# Binding the PAI 1 Protein of Companilactobacillus: Helix 1, Strand 3 and an Acidic Loop

The target is protease synthase and sporulation negative regulatory protein PAI 1, from Companilactobacillus.

Target sequence: MENIIECKVSDVKELSEMSIKTFSETFAKDNTEKNMKEFLDGSYNVSALERELKDENSKFYFLIHDGDKAGYLKINLESNLVDLENILEIERIYLLKDYQNHGLGKSLMNYAQNMALDLHKDGICLGVWENNFKAQRFYARQGFKKVGAHDFNLGDSRQTDYTLLKKFAK

Starting binder, 83 residues: MMMKQERYRKVAKEIARRVREAMENGEDLDKVMEELKKEYLKELGFEDEDKLQLFFKKIEIEGEQELFLVVRIDGEEWEYLID

Here is the predicted structure of the unmutated complex.
């Protein structure tokens, strides 16, 4: 049985462990050990996540499947990915490898989209790595379209994220 | 670092918002972009004018030409669909 619950500041250690594991499972083979360690130590340490949990713009949720935490979702109520106002951002949406391909990604996506609709947002946006073709196809099926990109350095590697947007009908 | 990247992203977003507004108002986009470059070079404290570049890029998507604004700041680049 699946359920989606909001993370509290008291959950920060478990959130850190989940964030590190899901990110590593997703990106480790495409990055050096050094680049991975630098990113994880800087972004997913307990102190960094505690600040994000206390930030009123950001919300975190665990996905529970059969009593197990199977993944997590981070949303931002306002986004800097697009030049539009009143757009909810999915900043992180991840499942542990053992829970992938069970329809749980769609469950997290539906939860975020319903939240955006309940908050009267004009749309929902996210970033996706240019080489994550599986995720890109999933988002396209959900109605997201490319509206931008961001080129940046991750350690010694040059990376590009695409910005995708789904506008809601009026 | 992380703070610098967030600052650049906010500048790029604001530039894109103002270019979109100018396009919707029928303003001279070349003039608007020149003014924005001057303004944000000063705000960002860049002496090297090449550290902030603004330009348009046309890309064909599904048979239609789409206009993207590109904002390049100190080696990082953001693209915005504005058409």
């Amino acid at each position: 049985m699946e359920n989606i619950i909001e993370c509290k500041v008291s959950d920060v250690k478990e959130l850190s462990e989940m964030s590190i594991k899901t990110f590593s499972e997703t990106f480790a083979k495409d990055n050096t050990e050094k680049n991975m360690k630098e990113f994880l130590d800087g972004s997913y340490n307990v102190s960094a996540l505690e600040r994000e949990l206390k930030d009123e713009n950001s919300k975190f949720y665990f996905l529970i499947h059969d009593g197990d935490k199977a993944g997590y979702l981070k949303i931002n109520l306002e986004s800097n990915l697009v030049d539009l106002e009143n757009i909810l951002e999915i900043e992180r949406i991840y499942l542990l490898k053992d829970y992938q391909n069970h329809g749980l990604g769609k469950s997290l996506m539906n939860y975020a989209q319903n939240m955006a609709l309940d908050l009267h947002k004009d749309g929902i946006c996210l970033g996706v790595w240019e080489n994550n073709f599986k995720a890109q196809r999933f988002y396209a099926r959900q109605g997201f379209k490319k509206v931008g990109a961001h080129d940046f350095n991750l350690g010694d590697s040059r990376q590009t994220d695409y910005t995708l947007l789904k506008k809601f009908a009026k | 670092m992380m703070m610098k990247q967030e600052r650049y992203r906010k500048v790029a977003k604001e530039i894109a918002r103002r270019v979109r507004e100018a396009m919707e108002n029928g303003e001279d986009l070349d003039k608007v972009m020149e003014e924005l470059k001057k303004e944000y070079l000063k705000e960002l404290g860049f002496e090297d004018e090449d550290k902030l570049q603004l330009f348009f890029k046309k890309i064909e998507i599904e048979g239609e030409q789409e206009l993207f604004l590109v904002v390049r700041i100190d080696g990082e680049e953001w693209e915005y669909l504005i058409d």

Every structure and every outcome described here comes from computation, not from a laboratory measurement.

## Helix 1 and strand 3

The first candidate carries three mutations in the binder: p.Arg9Tyr and p.Lys13Phe on helix 1, and p.Leu81Met on strand 3. What the old residues touch can't be said, because the model finds no reliable way for the starting design to sit on the target. The candidate comes out behind in the prediction, and it has no dependable placement either. The contacts therefore can't explain the drop, though swapping two positive charges for aromatic rings changes the helix's character considerably. The starting design remains the best design so far.

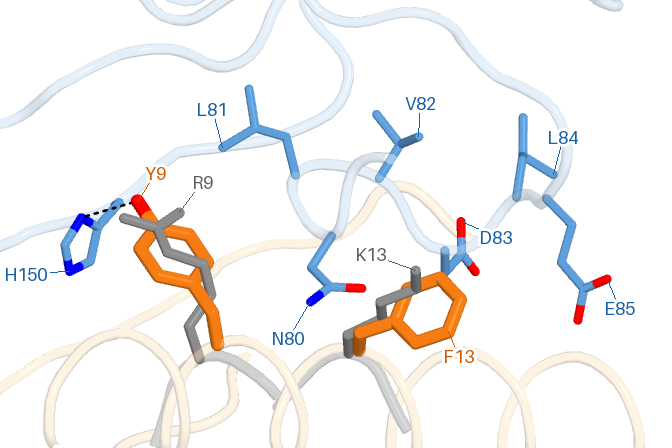
Close-up of p.Arg9Tyr and p.Lys13Phe near the target's Asn80, Asp83 and Glu85, with old side chains in gray, new ones in orange and target residues in blue. Each close-up shows one of several predicted models, with close polar atoms joined by dashes; the text goes by what most predictions agree on, which may be fewer bonds.

The next candidate combines p.Met2Lys in the N-terminal loop, p.Arg9Gln on helix 1 and p.Glu79Ser on strand 3. The old contacts are again unknown. This time predicted binding is stronger, and the binder settles into a trustworthy pose. Lys2 forms a salt bridge with the target's Glu52, though it also sits near the like-charged Arg92. Gln9 lies against the target's Asn80. Ser79 pairs backbone to backbone with the target's Ala149, and its side chain adds a hydrogen bond to that residue's backbone. A small polar side chain plausibly suits this strand edge, but the three mutations arrive together and none can claim the credit. All three are carried forward.

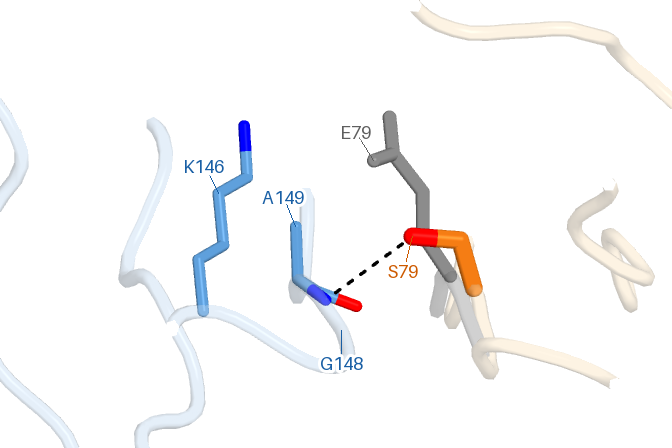
Close-up of p.Glu79Ser beside the target's Lys146, Gly148 and Ala149.

Another candidate changes p.Arg7Glu and p.Gln9Arg on helix 1, and p.Ser79Leu on strand 3. Arg7 has no lasting contact with the target, Gln9 rests on Asn80, and Ser79 holds Ala149 in the two ways just described. The modelled interaction gets weaker. Glu7 still touches nothing steadily, and Arg9 covers Asn80 much as Gln9 does. Leu79 keeps the backbone pairing and leans on Ala149, but it can't make the side-chain hydrogen bond, which may be part of the cost. The best design so far is unchanged.

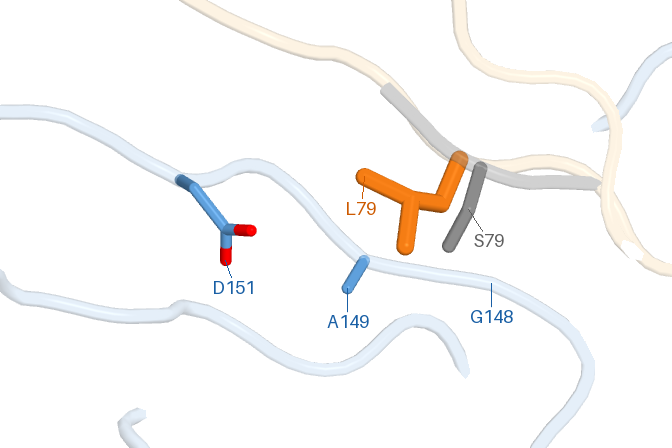
Close-up of p.Ser79Leu with the target's Gly148, Ala149 and Asp151.

## The N-terminal loop and the face of helix 1

A single mutation follows, p.Lys2Asn, which replaces the residue that bridges to the target's Glu52 and crowds its Arg92. Predicted binding is essentially unchanged. Asn2 has no steady contact with the target, so losing the attraction to Glu52 may be offset by losing the repulsion from Arg92. Lys2 stays in the best design so far.

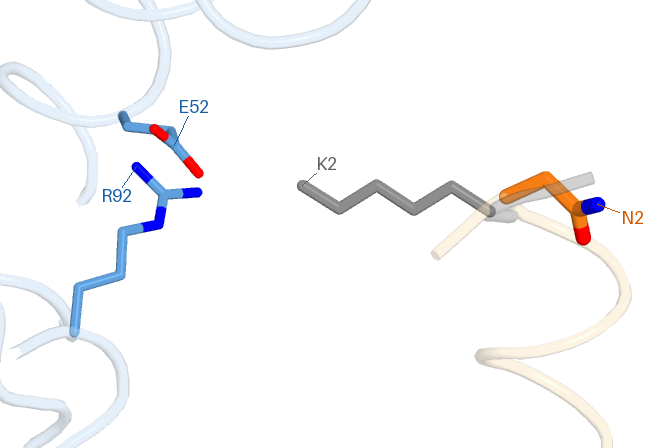
Close-up of p.Lys2Asn near the target's Glu52 and Arg92.

Next come p.Lys13His and p.Ala16Met on helix 1, with p.Leu81Ile on strand 3. Lys13 hydrogen-bonds to the backbone of the target's Ser79, lies along Asn80 and forms a salt bridge with Glu85. Ala16 fits against Asp83, and Leu81 pairs with Val147 through the backbone while resting on it. The candidate falls far behind in the prediction, and its placement on the target is no longer reliable. All three sites are in contact beforehand, so the blame can't be assigned, but methionine is much bulkier than alanine and could crowd the helix away. None of the three is kept.

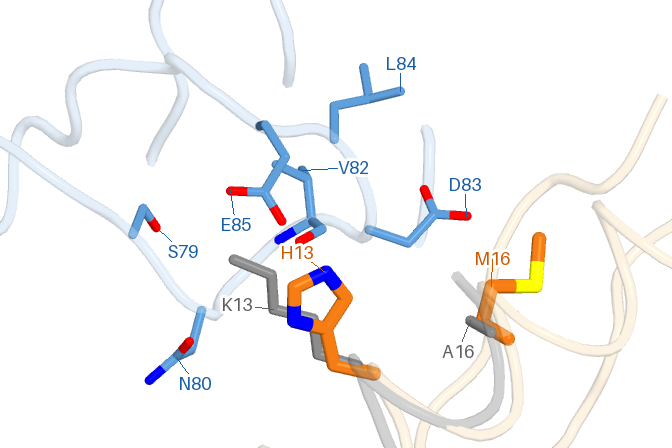
Close-up of p.Lys13His and p.Ala16Met facing the target's Ser79, Asn80, Asp83 and Glu85.

The following candidate has p.Lys2Pro in the loop, and p.Lys10Arg and p.Lys13Gln on helix 1. Lys2 and Lys13 make the contacts already described, while Lys10 only grazes the target's Asn80. Predicted binding is weaker. Pro2 touches nothing steadily, and Arg10 grazes Asn80 as before. Gln13 reaches Asn80, Asp83 and the backbone of Val82, but being uncharged it can't keep the salt bridge with Glu85, a likely contributor. Elsewhere, the binder's Tyr80 loses its contact with the target's Val82. The best design so far stands.

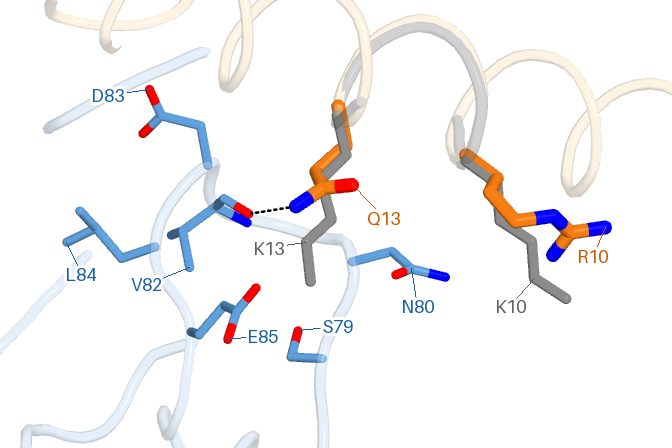
Close-up of p.Lys10Arg and p.Lys13Gln near the target's Ser79, Asn80, Val82, Asp83 and Glu85.

Three sites already seen change again: p.Lys2Met, p.Gln9Met and p.Ser79Asp. The old residues reach the target's Glu52, Asn80 and Ala149 respectively. The modelled interaction gets weaker. Met2 has no steady partner, while Met9 still covers Asn80. Asp79 keeps the backbone pairing with Ala149 and touches Gly148, yet the hydrogen bond from the side chain is gone, as it is with leucine. That shared loss is a reasonable suspect, though not an isolated one. The mutations are dropped.

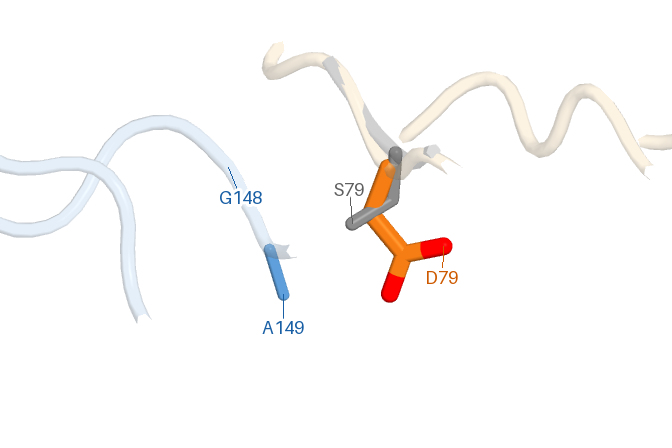
Close-up of p.Ser79Asp beside the target's Gly148 and Ala149.

## The sheet and the helix's charged contacts

Now the sheet of the binder changes at p.Ile61Gln, p.Phe68Leu and p.Tyr80Asp, one mutation on each strand. Ile61 makes no steady contact, Phe68 lightly brushes the target's Val147 and Gly148, and Tyr80 lies over Val82 and Asp83. Predicted binding is far weaker, with no believable pose left. One plausible reason is that Asp80 would place a negative charge where Tyr80 meets the target's own Asp83. The best design so far keeps its original sheet.

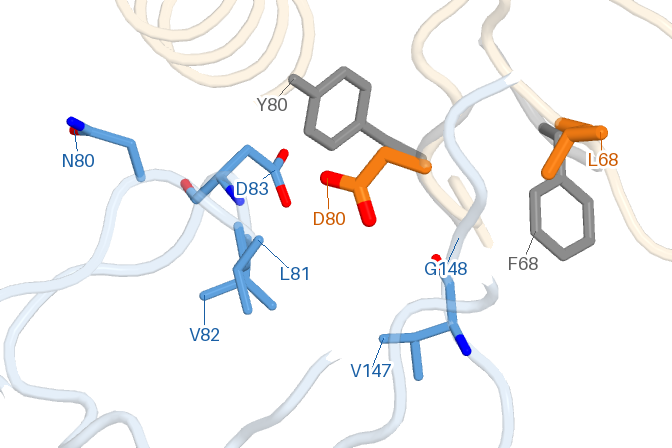
Close-up of p.Phe68Leu and p.Tyr80Asp, laid onto the earlier design's pose, near the target's Val82, Asp83, Val147 and Gly148.

The next candidate joins p.Lys2Arg, p.Lys13Arg and p.Glu62Tyr, the last in a loop. Lys2 and Lys13 have their familiar salt bridges to the target's Glu52 and Glu85, and Glu62 touches nothing steadily. In the prediction the candidate comes out level. Arg2 loses its partner and Tyr62 finds none. Arg13 keeps the bridge to Glu85 and hydrogen-bonds to the backbone of Ser79, Val82 and Leu84, which fits the idea that a positive charge matters here. Phe68 settles on Gly148, while Tyr80 lets go of Val82. The best design so far is retained.

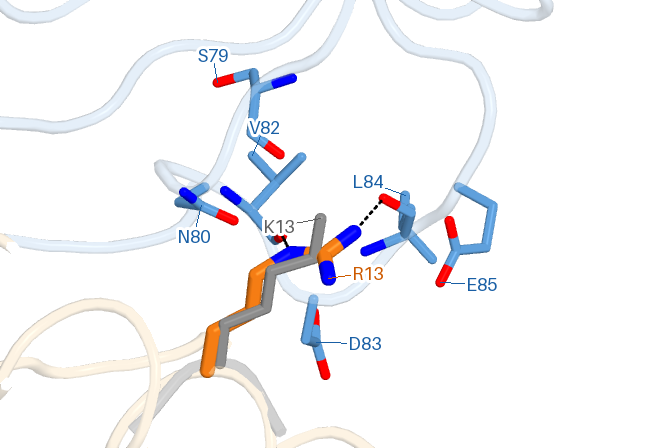
Close-up of p.Lys13Arg with the target's Ser79, Val82, Leu84 and Glu85.

## The chain ends and a strand-linking loop

One mutation stands alone here: p.Ile82Met, near the binder's C-terminus, where the isoleucine only skims the target's Asp83. The candidate comes out ahead in the prediction. Met82 skims Asp83 in the same way, so the contacts don't explain the gain. Met82 is carried forward.

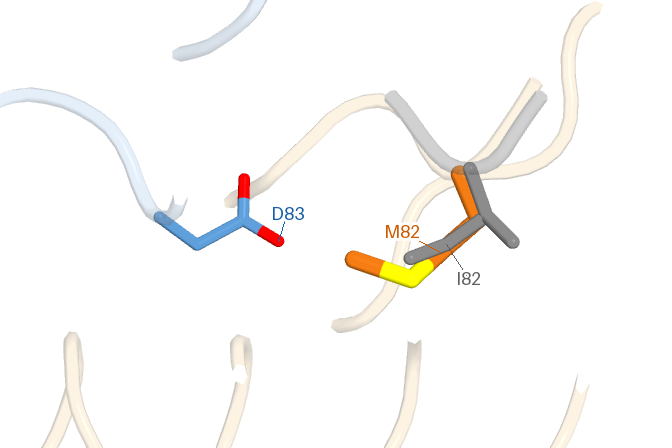
Close-up of p.Ile82Met near the target's Asp83.

Then come p.Met1His at the N-terminus, p.Arg20Asn on helix 1 and p.Gly75Tyr in a loop. Met1 has no steady contact. Arg20 forms a salt bridge with the target's Asp83 and lies against Leu84, and the backbone of Gly75 hydrogen-bonds to Arg158. The modelled interaction gets weaker. His1 finds nothing steady, Tyr75 keeps the backbone bond, and Phe68 gains contact with Val147. Asn20 has only a faint touch on Asp83, and its lack of charge is the likeliest explanation. The best design so far keeps all three old residues.

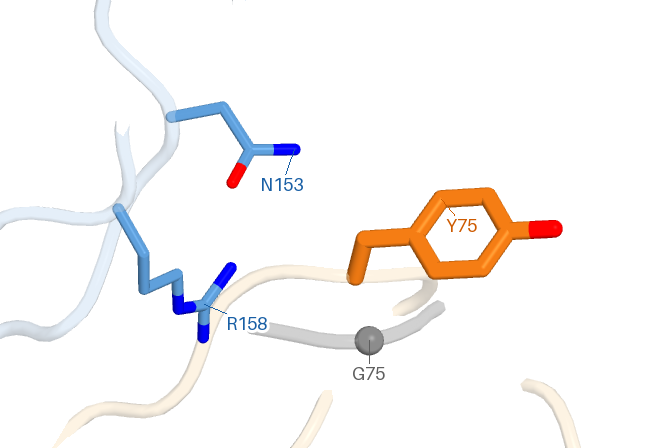
Close-up of p.Gly75Tyr near the target's Asn153 and Arg158.

## Helix 1 and the target's acidic loop

Two helix mutations come next, p.Arg17Lys and p.Glu24Gln. Arg17 lightly touches the target's Asp83 and Glu85, and Glu24 touches nothing steadily. Predicted binding is stronger. Lys17 now rests on Asp83 and forms a salt bridge with Glu85, a natural match of opposite charges, while Gln24 remains without a steady contact. Both are carried forward, with their shares unresolved.

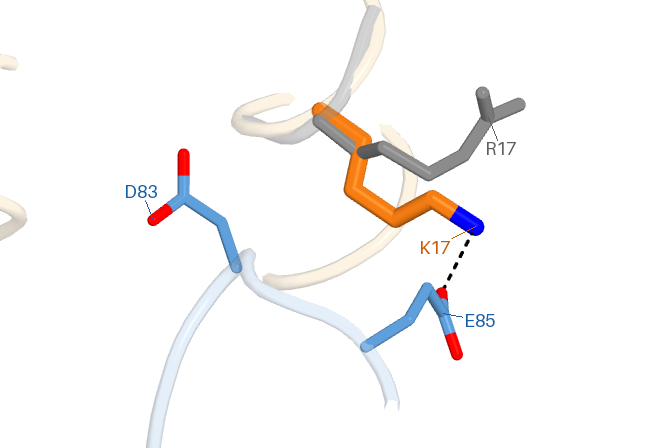
Close-up of p.Arg17Lys facing the target's Asp83 and Glu85.

The following candidate adds p.Glu6Lys and p.Lys10Leu on helix 1, and p.Ile59Glu on strand 1. Glu6 and Ile59 have no steady contact, and Lys10 only skims the target's Asn80. The candidate comes out ahead in the prediction. Lys6 still touches nothing steadily, but Leu10 lies firmly against Asn80, and Lys13 gains a hydrogen bond to that same residue. Glu59 forms a salt bridge with the target's Lys146, the clearest new attraction. Tyr80 loses Val82 along the way. All three mutations join the best design so far, without separate credit.

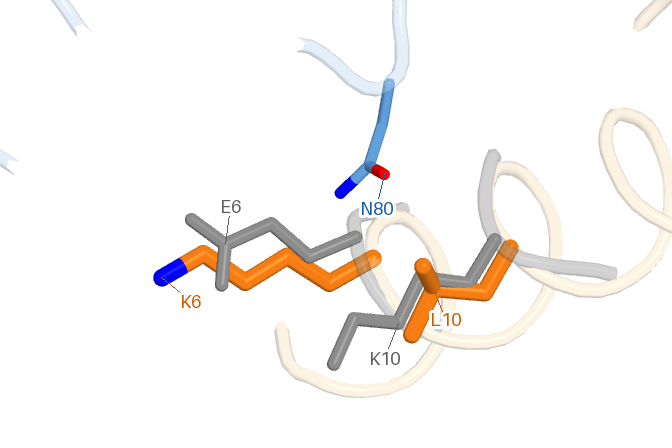
Close-up of p.Glu6Lys and p.Lys10Leu near the target's Asn80.

## Strand 3 along the target's edge

Next, p.Lys17Arg on helix 1 is paired with p.Glu76Arg and p.Glu77Phe on strand 3. Lys17 holds the target's Asp83 and Glu85. Glu76 hydrogen-bonds to His150 and rests on Phe152, while Glu77 pairs through the backbone with Asp151 despite their like charges. Predicted binding barely moves. Arg17 only skims Asp83; Arg76 lies on Asp151 but near the like-charged Arg158; Phe77 covers Ala149, His150 and Asp151 and keeps the backbone pairing. Gains and losses may simply balance. The best design so far is unchanged.

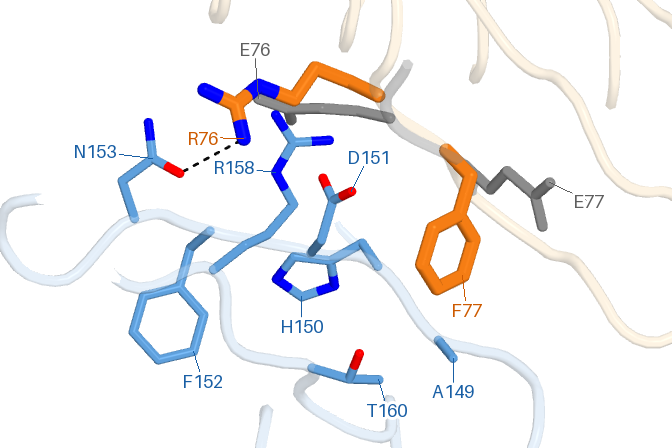
Close-up of p.Glu76Arg and p.Glu77Phe along the target's Ala149, His150, Asp151, Phe152 and Arg158.

Another candidate has p.Lys17Gln, p.Phe68Trp and p.Ser79Ala. Lys17 keeps its acidic partners, Phe68 rests on the target's Val147 and Gly148, and Ser79 holds Ala149. The modelled interaction gets far weaker. Gln17 hydrogen-bonds to Glu85 and to the backbone of Asp83, and Trp68 spreads onto Lys146. Ala79 keeps only the backbone pairing. Lys13 picks up the bridge to Glu85, but Leu10, Arg20 and Glu59 lose contacts with Asn80, Leu84 and Lys146. The larger tryptophan may shift the binder, though this remains a guess. None of the mutations is kept.

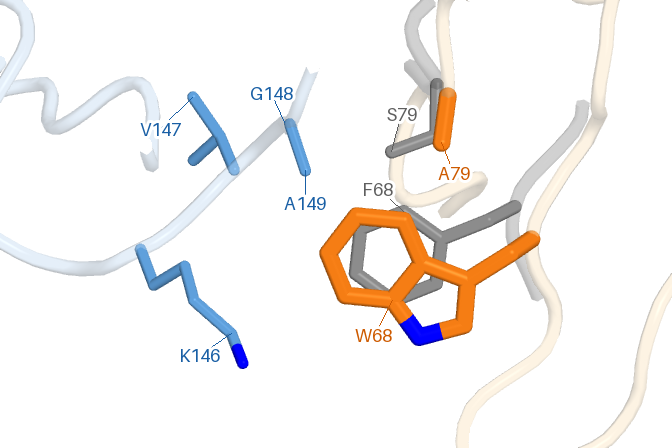
Close-up of p.Phe68Trp and p.Ser79Ala beside the target's Lys146, Val147, Gly148 and Ala149.

The next set is p.Leu10Met, p.Glu59Arg and p.Glu76Arg. The old residues meet the target's Asn80, Lys146, and His150 with Phe152, in that order. The candidate lands far behind in the prediction. Met10 only grazes Asn80, and Arg76 lightly touches Asp151, Asn153 and Arg158. Arg59 faces Lys146 with a like charge, probably trading attraction for repulsion. Contacts by Lys13, Lys17 and Arg20 also thin out, despite new ones from Gln5 and Tyr80. The best design so far holds.

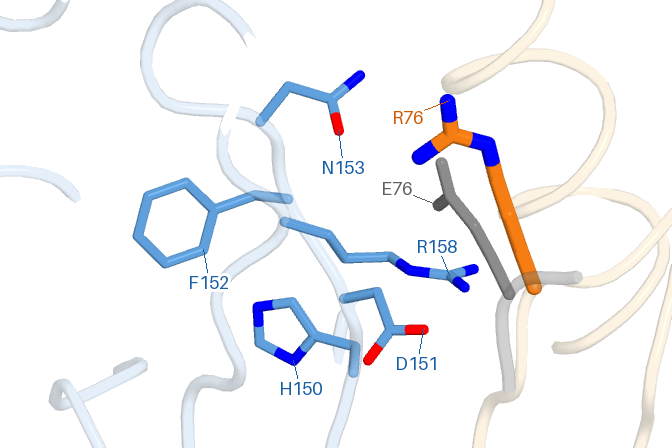
Close-up of p.Glu76Arg near the target's His150, Asp151, Phe152, Asn153 and Arg158.

A further candidate brings p.Lys13Tyr, p.Lys17Asn and p.Trp78Tyr. Lys13 hydrogen-bonds to the target's Asn80 and the backbone of Ser79, Lys17 bridges to Glu85, and Trp78 covers His150. Predicted binding is far weaker. Tyr13 lies over Asn80, Val82 and Asp83, Asn17 only brushes Asp83 and Glu85, and Tyr78 still covers His150 while adding a hydrogen bond to it. Leu10 loses Asn80. Removing two positive charges beside an acidic loop is the likeliest problem. The three mutations are left out.

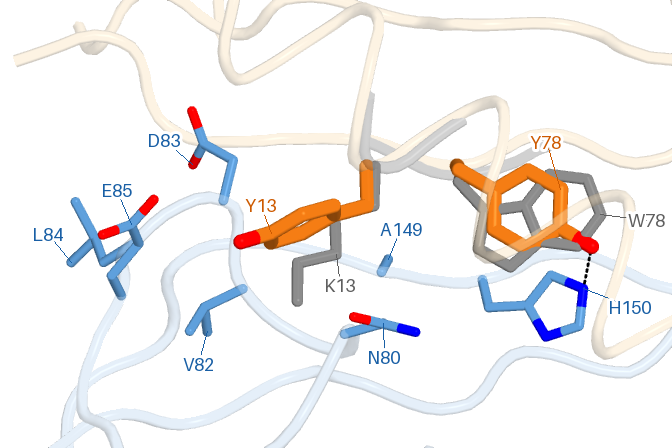
Close-up of p.Lys13Tyr and p.Trp78Tyr near the target's Asn80, Asp83, Glu85 and His150.

## The best design overall

The best design overall is the candidate that brings in Lys6, Leu10 and Glu59, on top of Lys2, Gln9, Lys17, Gln24, Ser79 and Met82 from earlier rounds. Its predicted binding is far stronger than that of the starting design.

Final binder sequence: MKMKQKRYQLVAKEIAKRVREAMQNGEDLDKVMEELKKEYLKELGFEDEDKLQLFFKKEEIEGEQELFLVVRIDGEEWSYLMD

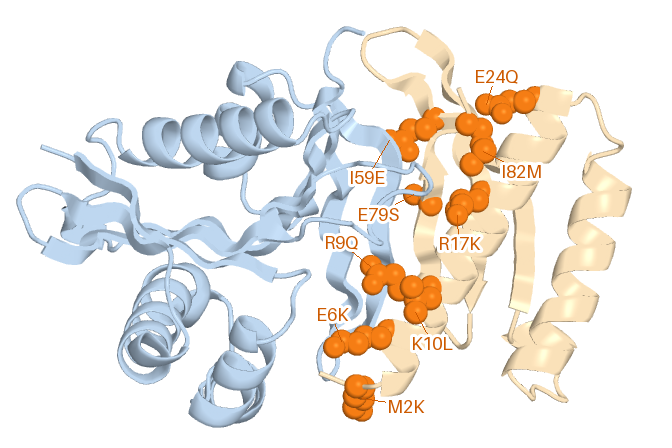
The whole final complex, with the target in pale blue, the binder in pale orange and the side chains that differ from the start as orange spheres.

## What this target wants from a binder

The predictions favor a positively charged helix 1 against the target's acidic loop. Position 13 does well with lysine and holds level with arginine, while phenylalanine, histidine, glutamine and tyrosine all appear in weaker candidates. Position 17 also seems to want a positive charge, and Arg20 should probably stay. Leucine at position 10 suits Asn80, and alanine at 16 is a sensible default.

On strand 3, serine at position 79 is the safest choice: leucine, aspartate and alanine all keep the backbone pairing, lose the side-chain hydrogen bond and sit in weaker candidates. Leu81, Tyr80 and Trp78 are best left alone, as is Phe68 on strand 2. At position 59, glutamate suits the target's Lys146, and a positive charge there is best avoided.

Most of these mutations were tried in groups, so the advice is provisional. Two single changes are clearer: position 2 tolerates asparagine without a predicted cost, and Met82 helps for reasons the contacts don't show.